Our target is an RNA-binding S4 domain-containing protein from Synechococcaceae.

Target sequence: MSAPPLELGLFLKWVAAVDTGGQAKLIIQDGQVLLNGVVETRRRKKLTLGDRITWRGRTWVVGDPLS

Starting nanobody, numbered sequentially along the chain: QVQLQESGGGLVQAGGSLRLSCAASGSISSLRSTDWDRQAPGKQRELVATIMRSGIIIYADSVKGRFTISRDNAKNTVYLQMNSLKPEDTAVYYCNALRVLSRTRHVDYWGQGTQVTVSS

The two are predicted to dock like this:
């Protein structure tokens, strides 16, 4: 099974949306991040291929090649 | 509906200081966060600093210790105090804000930007 980071907070660091996992935690717990169009507040939320993460008008899709 | 207008940019020598202002047409106390981003020529827009409604503040590592974000809710204004400026800080600085309407509806507002140029 190939995968980018499987947790929401690690994913936001991995895509360079934020510099650190601590920063990811803060924006997620503040309710700023949408997972598949719904606020997600758990930084360790498990991700699957095709999940859509939105923050500040940017959207990332977990995985290739469909993203 | 919130409109954001940046001001305070300009040309400054390395080591100098500037204070940017972001004036909002509506109440900033209801916004989930207000941020400063910047974009240098040929680079991606990056987060510089954010201040959340809760008072939690985040700085990009590249500006930590040199920049300070603050807000004045009575004036509906967010500030970025930039000290010890370096040529690498040269960019257009954007104010932006997040309003959370519901668990499924976020609205982002962006200002037009203000140019900061730091000469060596």

Every structure here is computed, and each edit's effect is inferred from a prediction of the interface rather than measured.

## Trial 1: Positions 58 and 108

We begin by changing the binder's Ile58 to Tyr and Asp108 to Glu, which is predicted to weaken binding greatly against our baseline, the starting design. Ile58, in CDR2, rests on the target's helical residues Gln23 and Leu26. Asp108, in CDR3, lies against target Arg56 and hydrogen bonds to the Gly57 backbone. With both side chains enlarged, the binder has no reliable placement. Crowding is plausible, but we cannot blame either edit individually.

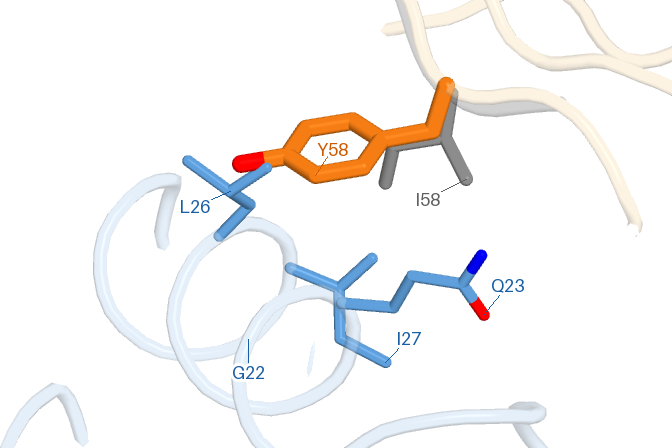
Ile58 to Tyr on the baseline pose, with the old side chain gray, the new one orange, and target Gly22, Gln23, Leu26 and Ile27 blue. Only one of the repeated predictions is pictured each time, with dashes for its possible hydrogen bonds; some don't hold up in repeat predictions, and the text doesn't count them.

## Trial 2: Position 34

Thr34 to Ile, in CDR1, comes out far behind in the prediction. The threonine has no consistent contact with the target, yet the variant cannot be placed with confidence. The contacts don't explain this one.

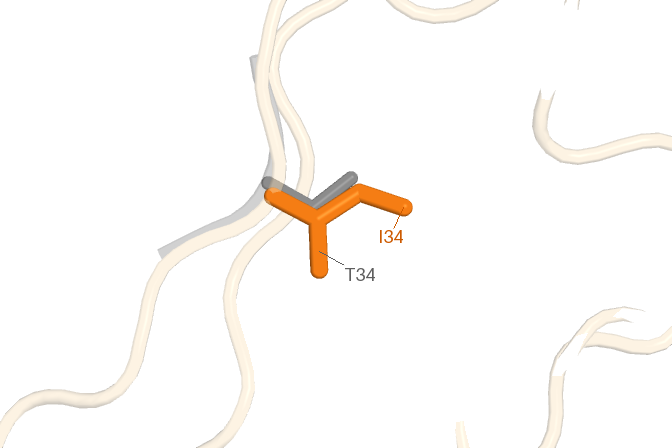
Thr34 to Ile, with no target residue near enough to draw.

## Trial 3: Position 33

Next door, Ser33 to Ala is expected to reduce affinity sharply. The serine only grazes target Gln32, but removing its hydroxyl leaves the complex uncertain. Perhaps that group helps shape CDR1.

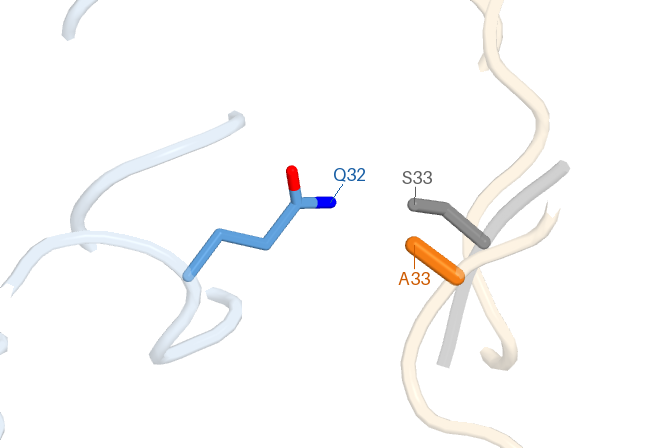
Ser33 to Ala beside target Gln32.

## Trial 4: Positions 35 and 108

Now take Asp35 to Asn with Asp108 to Thr. The pair is predicted to diminish binding severely. Asp35, in CDR1, forms a salt bridge with target Arg56, which Asp108 also touches. Two negative charges leave the arginine's surroundings and no clear binding mode remains, though this trial cannot separate their effects.

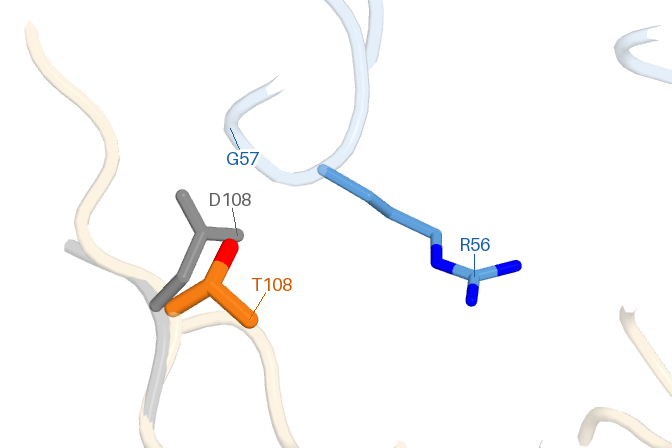
Asp108 to Thr on the baseline pose, with target Arg56 and Gly57.

## Trial 5: Positions 35 and 59

Changing Asp35 to Gln and Tyr59 to His puts the design far behind in the prediction, without a dependable pose. Neutral glutamine cannot keep the salt bridge to target Arg56. Tyr59, in CDR2, bonds to target Gln23 through its backbone, which histidine could in principle also do, but either edit may be responsible.

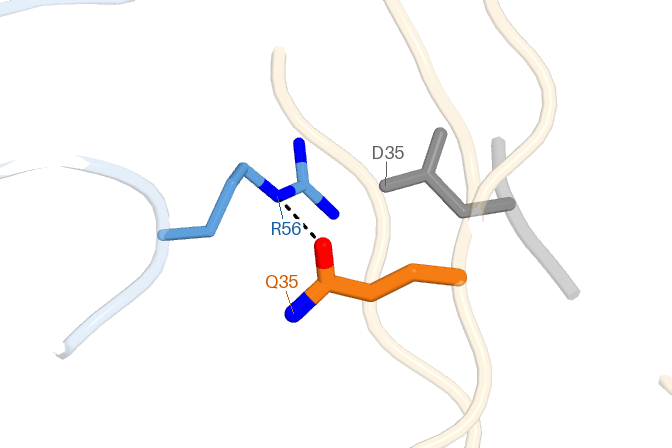
Asp35 to Gln near target Arg56.

## Trial 6: Position 103

In CDR3, Arg103 to Phe is predicted to weaken binding drastically. The arginine hydrogen bonds to target Val39, including a link between the two backbones. Phenylalanine has the same backbone atoms, yet the docking becomes uncertain, suggesting that the side chain matters too.

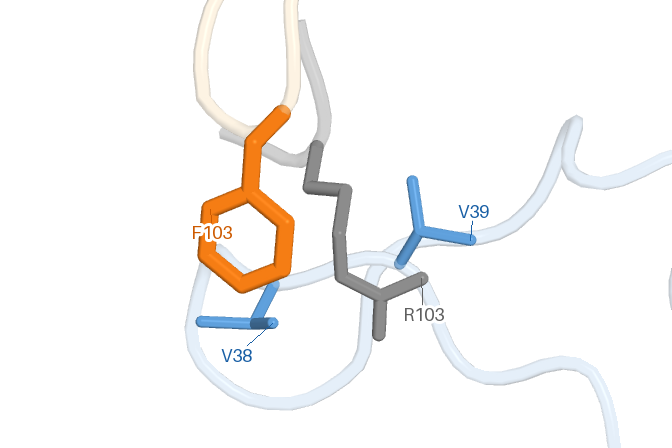
Arg103 to Phe on the baseline pose, beside target Val38 and Val39.

## Trial 7: Positions 33 and 35

With Ser33 to Thr and Asp35 to Glu, expected affinity drops steeply. The baseline's light touch on target Gln32 and salt bridge to Arg56 give way to an unresolved interface. Notice that the hydroxyl and the negative charge both survive, so the trouble may be the added branch or the longer reach.

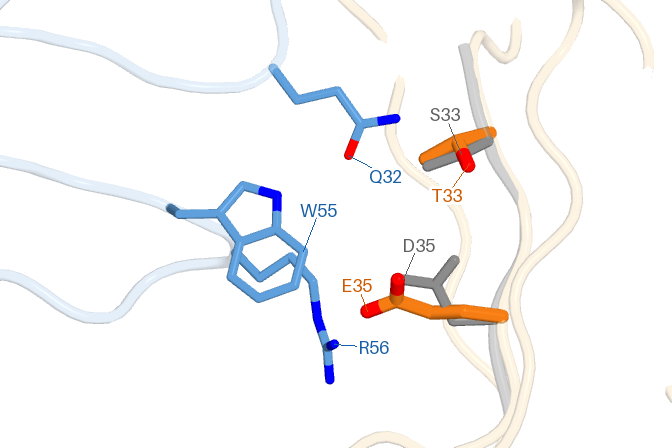
Ser33 to Thr and Asp35 to Glu on the baseline pose, with target Gln32, Trp55 and Arg56.

## Trial 8: Position 103

Arg103 to Leu is predicted to diminish binding greatly. Leucine might seem suited to the target's Val38 and Val39, but where arginine bonded to the Val39 backbone, we get no trustworthy arrangement. Hydrophobicity alone appears insufficient.

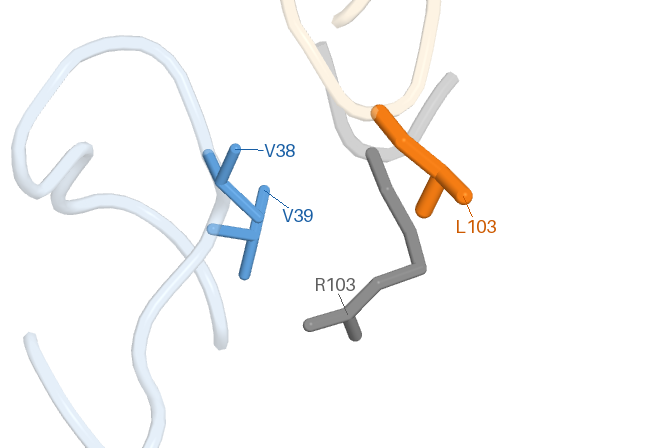
Arg103 to Leu beside target Val38 and Val39.

## Trial 9: Positions 96 and 103

Two CDR3 edits, Asn96 to Tyr and Arg103 to Tyr, leave predicted binding about the same, so we keep the baseline. Tyr96 leans on target Arg56, which the asparagine only brushed. Tyr103 covers target Val38 and Val39 and preserves the link between backbones, while binder His106 loses its hydrogen bond to the target's Gln32 backbone.

So arginine is replaceable in this setting. Tyrosine's polar hydroxyl may supply something phenylalanine and leucine lack, or Tyr96 may compensate.

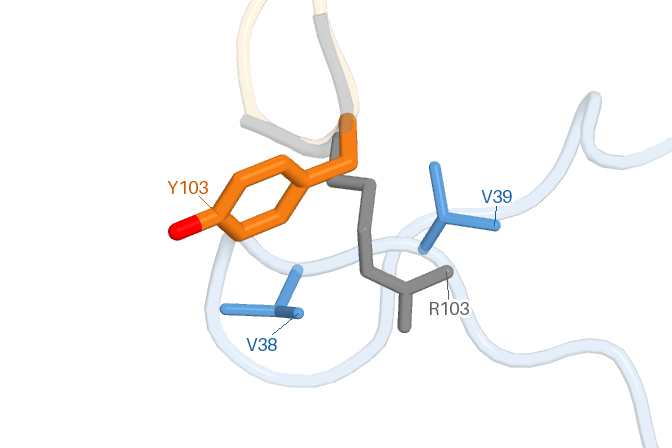
Arg103 to Tyr beside target Val38 and Val39.

## Trial 10: Positions 33 and 58

Ser33 to Tyr plus Ile58 to His comes out far behind in the prediction. One edit puts a large ring near target Gln32, and the other puts a polar ring where isoleucine met Gln23 and Leu26. Either could account for the lack of a settled pose.

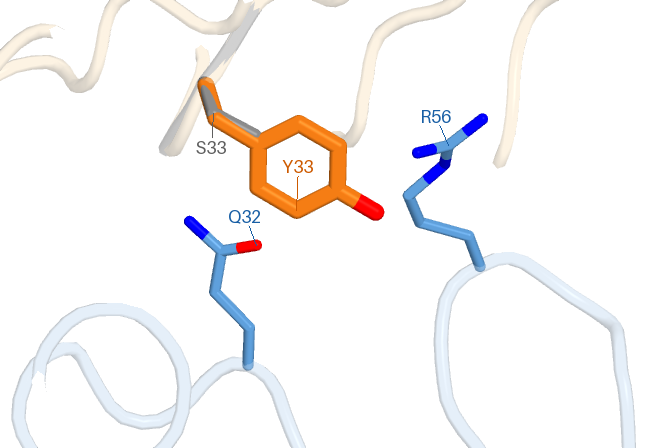
Ser33 to Tyr on the baseline pose, with target Gln32 and Arg56.

## Trial 11: Positions 32 and 58

Together, Arg32 to Tyr and Ile58 to Leu are expected to reduce affinity heavily, and no convincing complex emerges. Arg32, in CDR1, lies along target Asp30 and Gln32 and hydrogen bonds to the Asp30 backbone. Tyrosine may not reproduce that fit, though leucine's different branching against the target helix could also matter.

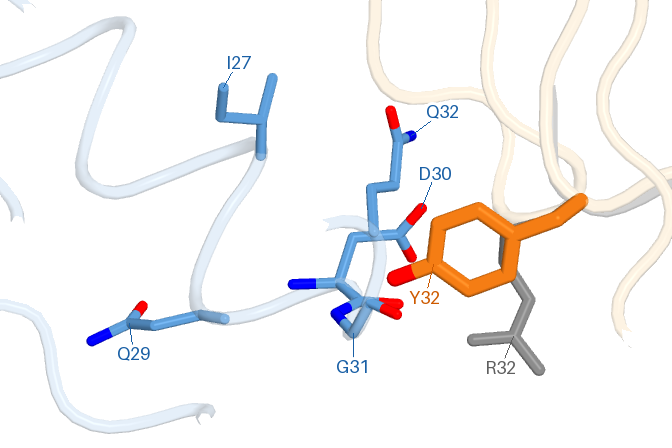
Arg32 to Tyr on the baseline pose, with target Ile27, Gln29, Asp30, Gly31 and Gln32.

## Trial 12: Positions 33 and 98

Next come Ser33 to Glu and Leu98 to Phe, which are predicted to weaken binding severely. Leu98, in CDR3, sits against target Gln32, the residue Ser33 skims. Enlarging both may crowd that spot, but the variant's placement is too uncertain to tell.

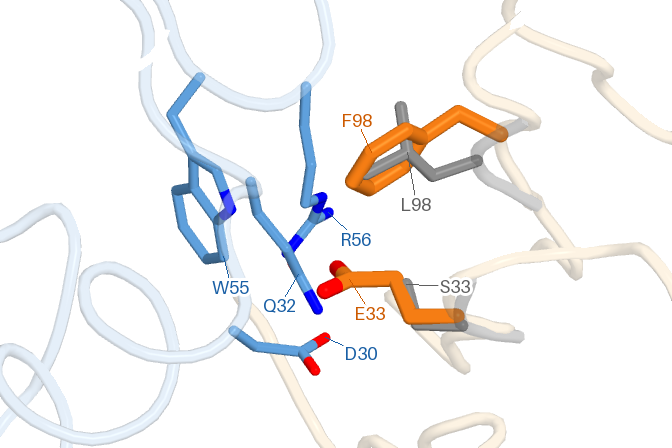
Ser33 to Glu and Leu98 to Phe on the baseline pose, with target Asp30, Gln32, Trp55 and Arg56.

## Trial 13: Position 108

Asp108 to Thr, by itself, is predicted to boost binding greatly and becomes our baseline. Threonine stays against target Arg56 but gives up the hydrogen bond to Gly57, and binder His106 loses its bond to the target's Gln32 backbone.

Those losses don't explain a gain, although a neutral, branched side chain may sit more comfortably here. Now recall trial 4: it differs from this design only by Asp35 to Asn, so that edit is costly in this background.

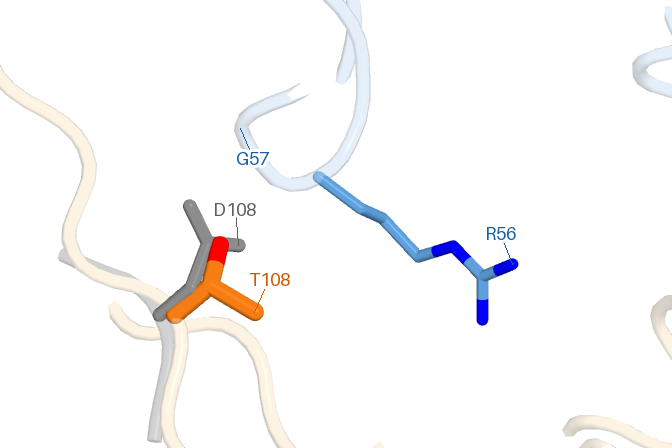
Asp108 to Thr with target Arg56 and Gly57.

## Trial 14: Positions 34 and 35

Adding Thr34 to Ile and Asp35 to Asn is expected to enhance affinity, and both edits join Thr108 in the baseline. Position 34 still has no lasting target contact, while position 35 trades its salt bridge for a faint touch on target Arg56.

Compare this with trial 4, where the only difference is position 34. Isoleucine turns that poorly performing combination into a favored one, although it was harmful alone in trial 2. The contacts don't say why. Perhaps the two neighbors jointly change how CDR1 sits.

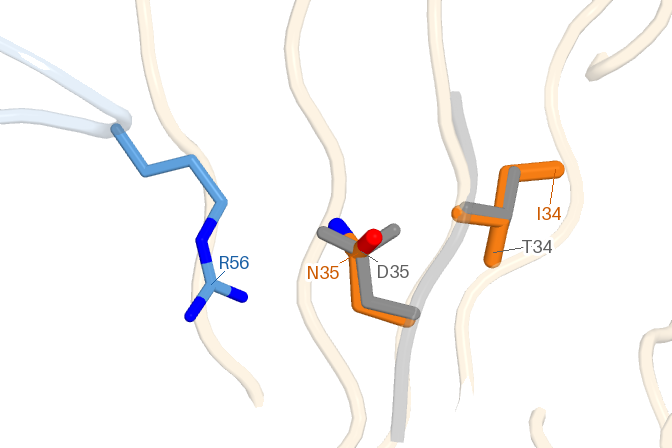
Thr34 to Ile and Asp35 to Asn, with target Arg56.

## Trial 15: Position 58

Ile58 to Pro falls far behind the baseline in the prediction. Proline keeps contact with target Leu26 but exchanges Gln23 for Ile27. Binder Tyr59 loses its backbone hydrogen bond to target Gln23, and binder Arg32 comes away from target Gln32.

The like charges of binder Asp61 and target Asp19 also separate, but any relief is evidently too small. Proline's constrained backbone may distort this stretch and shift the interface.

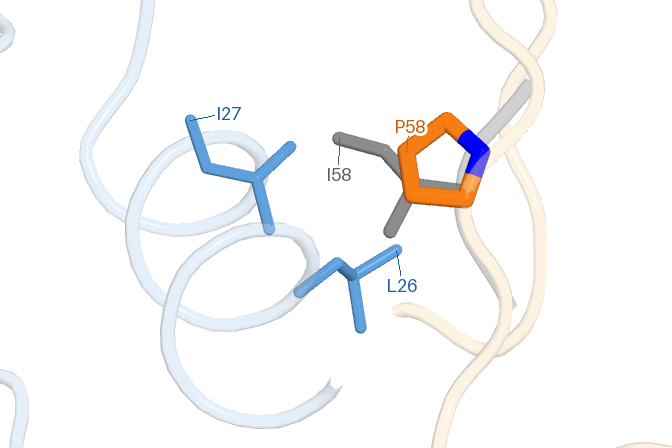
Ile58 to Pro, with the baseline binder laid onto the variant's pose beside target Leu26 and Ile27.

## Trial 16: Position 106

His106 to Trp, in CDR3, is predicted to diminish binding sharply. Histidine nestles against target Gln32 and Leu34, whereas the tryptophan variant finds no well-defined position. The larger ring may simply not fit.

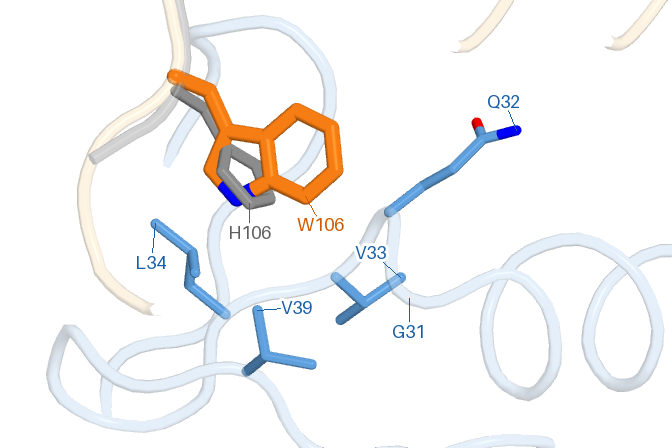
His106 to Trp on the baseline pose, with target Gly31, Gln32, Val33, Leu34 and Val39.

## What this target wants

The best design carries Thr34 to Ile, Asp35 to Asn and Asp108 to Thr. It comes out far ahead of the start in the prediction, with a confidently modelled interface.

Final sequence: QVQLQESGGGLVQAGGSLRLSCAASGSISSLRSINWDRQAPGKQRELVATIMRSGIIIYADSVKGRFTISRDNAKNTVYLQMNSLKPEDTAVYYCNALRVLSRTRHVTYWGQGTQVTVSS

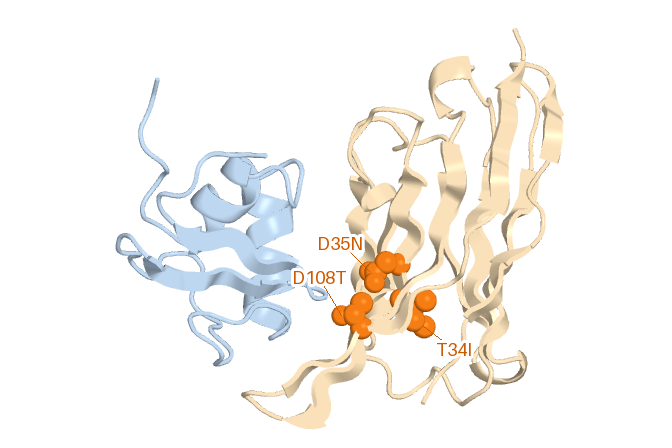
The final complex, with the target pale blue, the binder pale orange and the side chains that differ from the start as orange spheres.

Against the target's helix around Leu26 and Ile27, the predictions favor a hydrophobic patch, supplied by binder Met52, Ile56 and Ile58. Beside it, the backbones of binder Tyr59 and Asp61 bond to target Gln23 and Asp19, respectively. Binder Arg32, Leu98 and His106 surround target Gln32 with a long polar side chain, an aliphatic one and a compact ring. Binder Arg103 bonds to the target's Val39 backbone, and binder Thr104 rests on target Val38. Many of these positions were never edited alone, so alternatives may exist.

Around target Arg56, the favored arrangement combines a salt bridge from framework Asp37, a hydrogen bond from binder Asn96 and contact with neutral Thr108, the clearest single improvement. Binder Asn35 is favored only alongside Ile34 in the variants tried. Framework Gln44 adds a hydrogen bond to the target's Ser67 backbone.

The predictions argue against proline at binder position 58, tryptophan at 106, and phenylalanine or leucine at 103. They also favor keeping the small, polar Ser33, since every variant replacing it falls far behind. And they favor judging edits in combination, because even a residue with no steady target contact can change what its neighbor should be.